Q: The target is an HD domain-containing protein from Alphaproteobacteria.

Target sequence: MVRLASLEDVERLYAAHGGLTYGEGVTQMEHAAQCAALAQAEGAPASLVAAALLHDVGHLLTANEHAADAGLDERHEITGAQALKGLFGEAVRTPIALHVAAKRYLCFAEPGYFEALSPASVKSLALQGGPFDAGQAAAFERRPYWREAAALRRWDDLGKREDISGGTVADYESLLRGLLE

Starting minibinder: GMRLSELPGPSRRFIAEIREALARARERAARDGLDPAARRRIERIRALLRSALRWVDPQDIRLQQ

A model of the two together, with the target as the first chain:
């Protein structure tokens, strides 16, 4: 089990692997910053801004941007949430852990959502088990932080602009430091 | 609603970048034609802008544009 021991480890990871794209055309650094900026602009609490910023950190830990092309579900949301244990509390880690389930949920719960997914998100959705059915959606709605995970997933869908930087992880250092356990 | 100037710096910069991307997409469509792909591209950028401005006072947005 990989754990990040400090905020400096997080920053080094994004410096080393933030240029990976995972089929979206946007880098992981750009995607992280765009999602955090959206969360912050919508007045999300600091914990959810941090979750938006770091939600794909699991991709950087495995550094296998072609896993989906090889037919593999990387489970980056679980790897990422587990790696942040000890640094951040459940308000940060749980929305991250749930953000793939939130995609599957929104495909069920929101008309038009599936049709608006990016091609890379459709490919990964199939590997992740597809849209929820009614029972799975009901179960998801009983999870702590499910609303936060759904909000995070919506920012995840939007924060994919190839022609927009969005900033860097460094822009959020004070916010992150205030959230450390 | 809040004023646009009250957003944190990273969010204000992001909004400025989105507006520039929207302008570029519209210029491209004017040049190349507004086919379904161009329409979807513009619609996605507009959705991003709406999300980033969700809590900003509509009056303040109008005055800033």

All structures and binding effects here are computed predictions, not measurements.

How does the binder fare with F14L in helix 1 and A47E in helix 2?

A: It ranks about the same, so the start remains the reference, the best design so far. Neither version is placed reliably on the target, leaving no contacts to interpret.

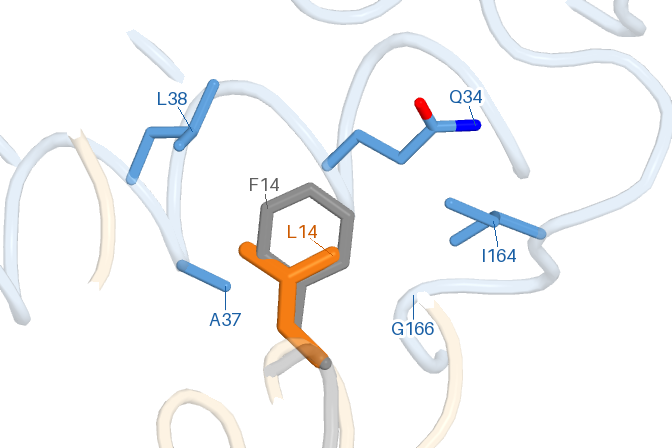
Binder mutation F14L, with the old side chain gray, the new one orange, and target residues including Q34, L38 and I164 blue. Dashes in these pictures mark polar contacts in a single prediction; the text follows the consensus of the predictions, so the two can differ.

Q: What about F14T together with the loop mutation W55S?

A: The pair is predicted to diminish binding and is dropped. Two aromatic side chains give way to small polar ones, but without a dependable model of the complex, the cause is unclear.

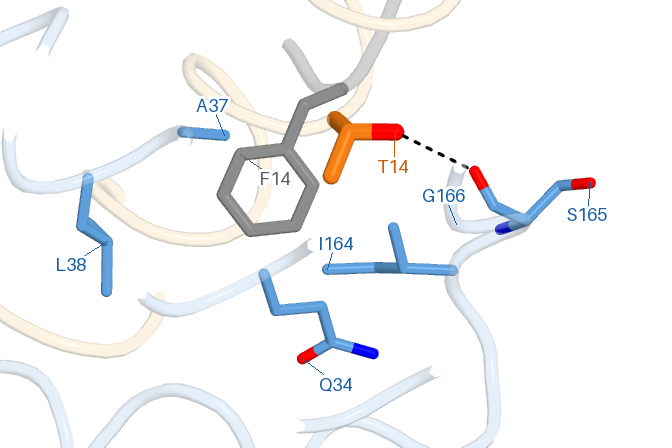
F14T beside target Q34, A37, L38 and I164.

Q: And S11A in helix 1, with I45L and A47E in helix 2?

A: This variant ranks far higher and becomes the reference. The binder now has a defined position. Its A11 rests against target Q40 and A41, with a backbone hydrogen bond to Q40, while L45 meets target I164 and E47 meets target L158. Alanine and leucine favor helices more than serine and isoleucine do, which may steady the binding face, though no single mutation can be credited.

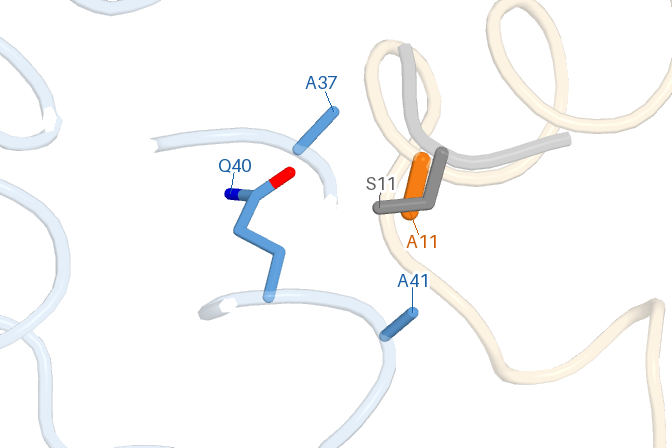
S11A near target A37, Q40 and A41.

Q: From there, what do L45Y, E47V and A52Y do, all in helix 2?

A: They are computed to be strongly unfavorable, and the reference stands. Position 45 trades target I164 for R161, and V47 loses touch with target L158. Where alanine only grazed target L38 and A41, Y52 presses on both and hydrogen-bonds to target E42. Meanwhile, binder E17, R44 and L48 lose packing against target S165, R161 and L38, respectively. The bulky tyrosines may be displacing the binder.

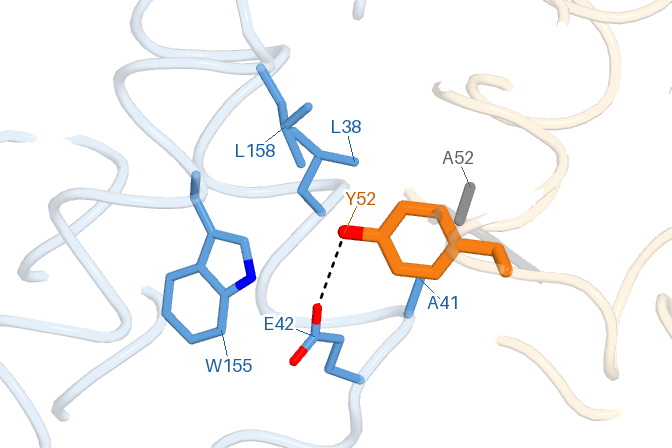
A52Y among target L38, A41, E42, W155 and L158.

Q: How about L7R, in the loop before helix 1?

A: It ranks lower, so leucine stays. L7 lies against target A41, whereas arginine finds no lasting partner, and the salt bridge from binder R54 to target E42 also disappears. The methyl group of A41 probably suits a nonpolar neighbor better than a charged one.

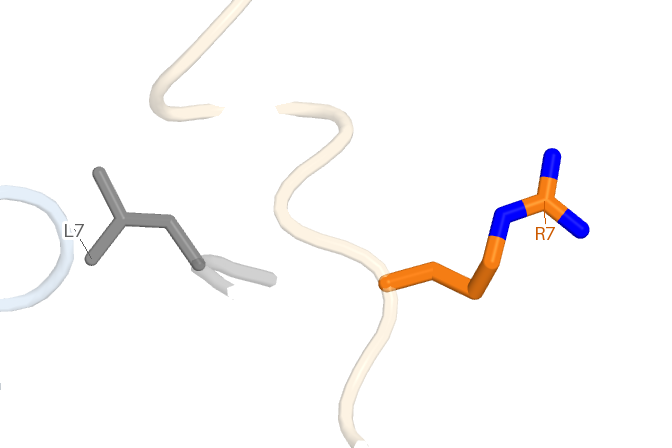
L7R, with the old binder laid onto the new pose and no target residue near enough to draw.

Q: What happens with S51H in helix 2 and R54S in the following loop?

A: Together they are predicted to boost binding, and both carry forward. Serine 51 only brushed target L38, E42 and L158, while histidine settles against L158. S54 gives up the salt bridge to target E42, but binder W55 gains contact with target A41 and G43. The added packing may outweigh the lost charge pair, though the two mutations' contributions cannot be separated.

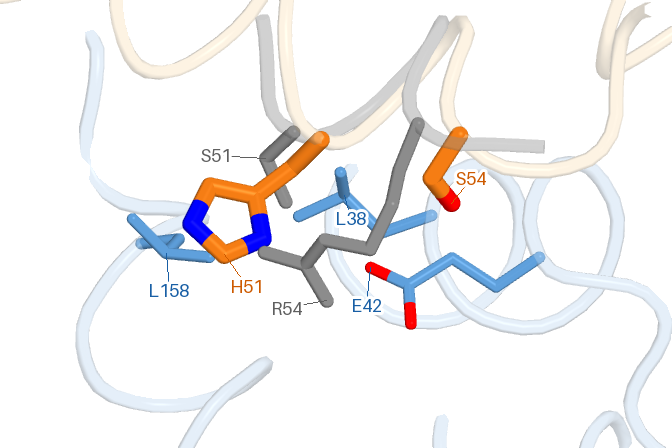
S51H and R54S with target L38, E42 and L158.

Q: What of E17L in helix 1, combined with W55E?

A: That variant ranks far lower and is set aside. In the reference, binder E17 lies against target I164 and S165 and hydrogen-bonds to the backbone of S165 and G166, while W55 covers target A41, E42 and G43. The variant has no reliable placement. Leucine cannot make those hydrogen bonds, and E55 might repel target E42, so either could contribute.

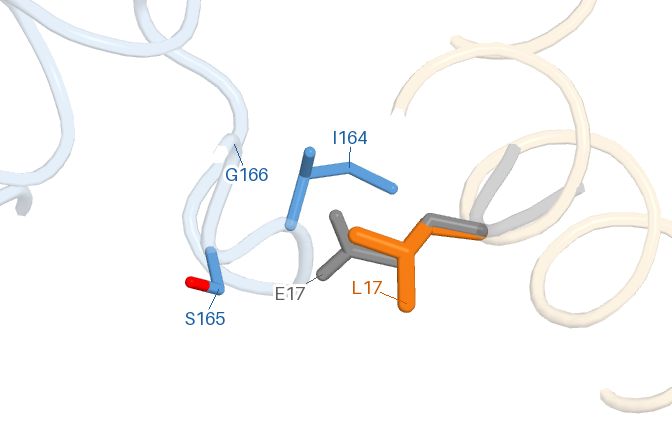
E17L from the double variant, laid onto the reference pose beside target I164, S165 and G166.

Q: And E17L alone?

A: By itself it is predicted to diminish binding sharply, so E17 is retained. Even with W55 present, the binder's position becomes uncertain. This suggests that the glutamate anchors it by accepting hydrogen bonds from the target loop's backbone, which a hydrocarbon side chain cannot do.

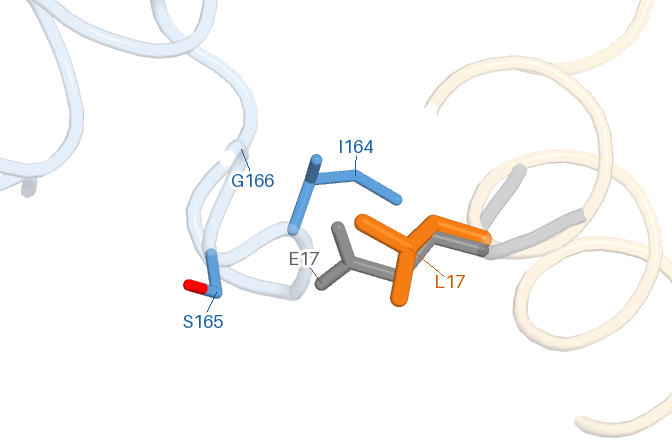
E17L alone, laid onto the reference pose near target I164, S165 and G166.

Q: How does A52M compare with the reference?

A: It is computed to be unfavorable and is not kept. Methionine engages target L38 and A41 more fully than alanine, and binder P10 and A21 pick up target Q40 and I164. However, binder A11, E47 and L48 lose their packing against target Q40, L158 and L38. As with tyrosine, extra bulk here seems to gain local contact at the expense of the wider fit.

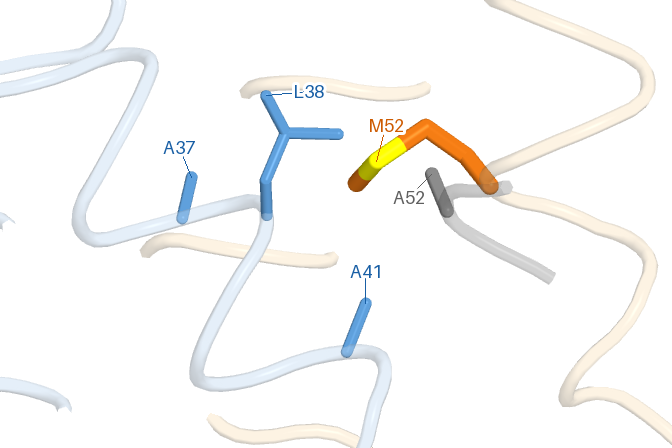
A52M next to target A37, L38 and A41.

Q: What comes of combining A11Y, H51L and W55H?

A: The combination ranks far lower, leaving the reference unchanged. Binder A11 had nestled against target Q40 and A41, H51 against L158, and W55 against A41 through G43. No trustworthy arrangement emerges for the variant. Tyrosine may be too large for the close approach at position 11, but its effect is not isolated.

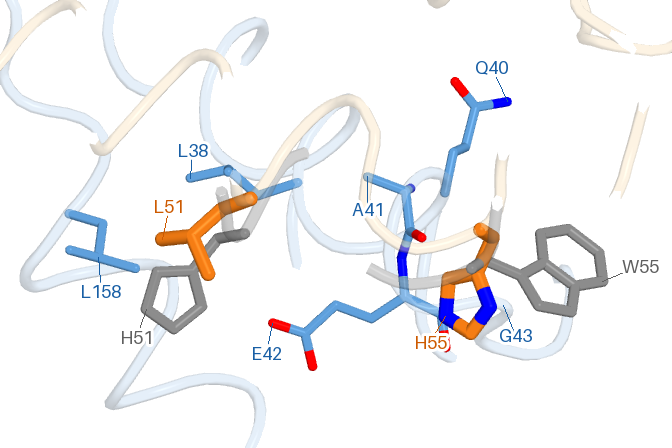
W55H and H51L with target L38, A41, E42, G43 and L158.

Q: What about I18T in helix 1 with L45A?

A: These are predicted to diminish binding, and neither is adopted. Both positions touch the target only lightly before and after: 18 stays by target I164, while 45 shifts from target D163 to R161. Binder R24 replaces R41 as the salt-bridge partner of D163, binder A21 gains I164, and binder R44 leaves R161. Trimming two hydrophobic side chains may alter how the helices sit against this target loop.

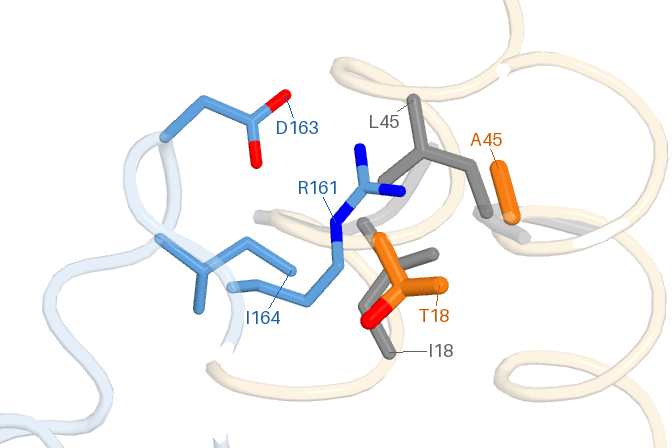
L45A and I18T near target R161, D163 and I164.

Q: And if the mutation is H51K?

A: It ranks lower, so histidine remains. Lysine still reaches target L158, but binder R44 loses its packing against target R161, as does binder E47 against L158. A compact ring may support this arrangement better than a flexible, positively charged chain.

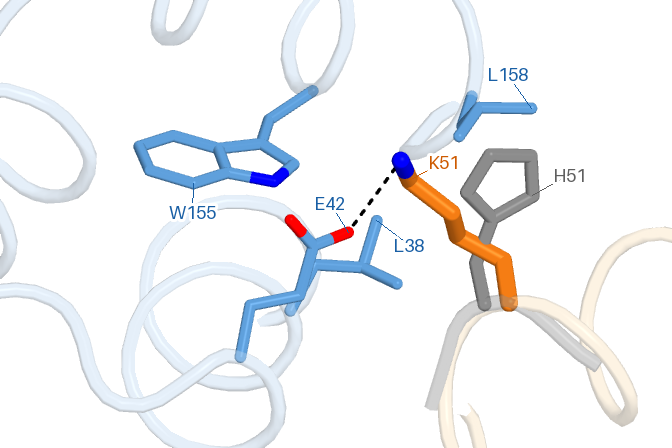
H51K among target L38, E42, W155 and L158.

Q: What does W55N do?

A: It is computed to be favorable and gives the new reference. Tryptophan spanned target A41, E42 and G43, whereas asparagine contacts only E42. The smaller footprint does not explain the gain. Perhaps a neutral amide suits this spot beside an acidic residue, but that is conjecture.

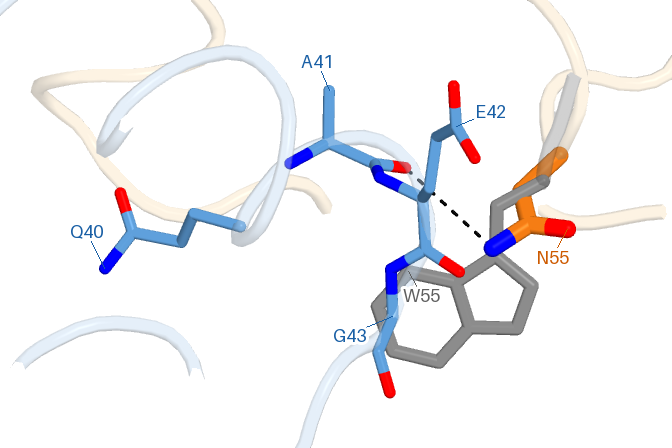
W55N beside target Q40, A41, E42 and G43.

Q: How about R13M in helix 1, with R41K and R44K in helix 2?

A: Predicted binding is essentially unchanged, and the reference keeps its arginines. M13 loses the salt bridge to target D171, while K41 preserves the one to target D163. K44 still leans on target R161, without the close approach of like charges, and binder P10 gains target Q40. These changes may offset one another, or each may matter little.

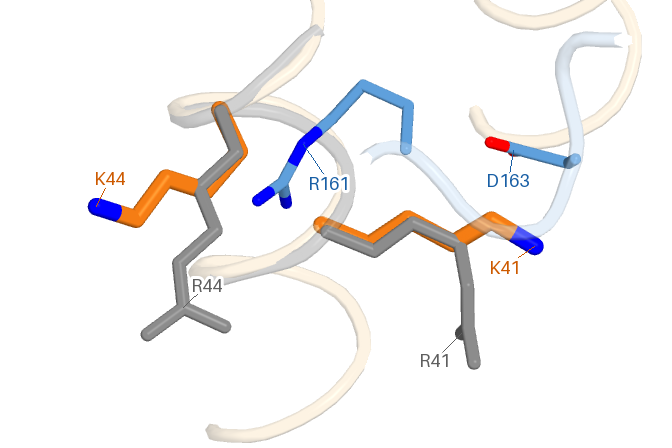
R44K and R41K with target R161 and D163.

Q: What is the result of pairing E17L with A52Y?

A: The pair ranks far lower and is not carried forward. L17 still touches target I164 but loses the hydrogen bonds to target S165 and G166. Y52 reaches beyond alanine's light contact, lying against target A37, L38 and A41 and hydrogen-bonding to the backbone of Q34. Binder F14 exchanges target L38 for A33, binder A11 and R44 lose packing, and binder R41 nears the like-charged target R161. This fits a lost anchor combined with crowding at position 52.

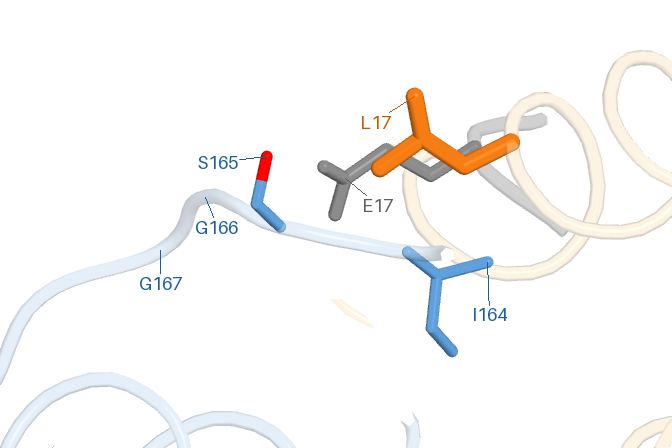
E17L alongside target I164, S165, G166 and G167.

Q: Which design is best overall?

A: The one carrying S11A, I45L, A47E, S51H, R54S and W55N. It ranks far higher than the start, and its interface is modelled with confidence.

Final sequence: GMRLSELPGPARRFIAEIREALARARERAARDGLDPAARRRIERLRELLRHALSNVDPQDIRLQQ

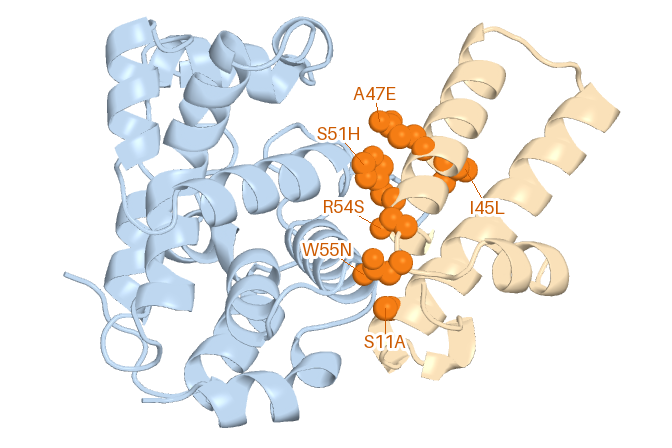
The whole final complex, with the target pale blue, the binder pale orange, and side chains that differ from the start as orange spheres.

Q: What does this target want from a binder?

A: The predictions favor a hydrophobic center with well-placed polar groups around it. Binder F14 and L48 share target L38, while F14, I18 and L45 gather around target I164. The clearest single preference is glutamate at binder position 17, hydrogen-bonded to the backbone of target S165 and G166. Histidine suits position 51, against target L158 and hydrogen-bonded to E42, and asparagine suits 55. Binder R13, R41 and E47 form salt bridges with target D171, D163 and R161, though the first appears dispensable.

The predictions also favor keeping alanine at 52 and probably at 11, and leucine over arginine at 7. They argue against leucine at 17, lysine at 51, and shrinking 18 and 45 together. Bulk that adds contacts in one spot is best avoided when it unseats the rest of the modelled interface.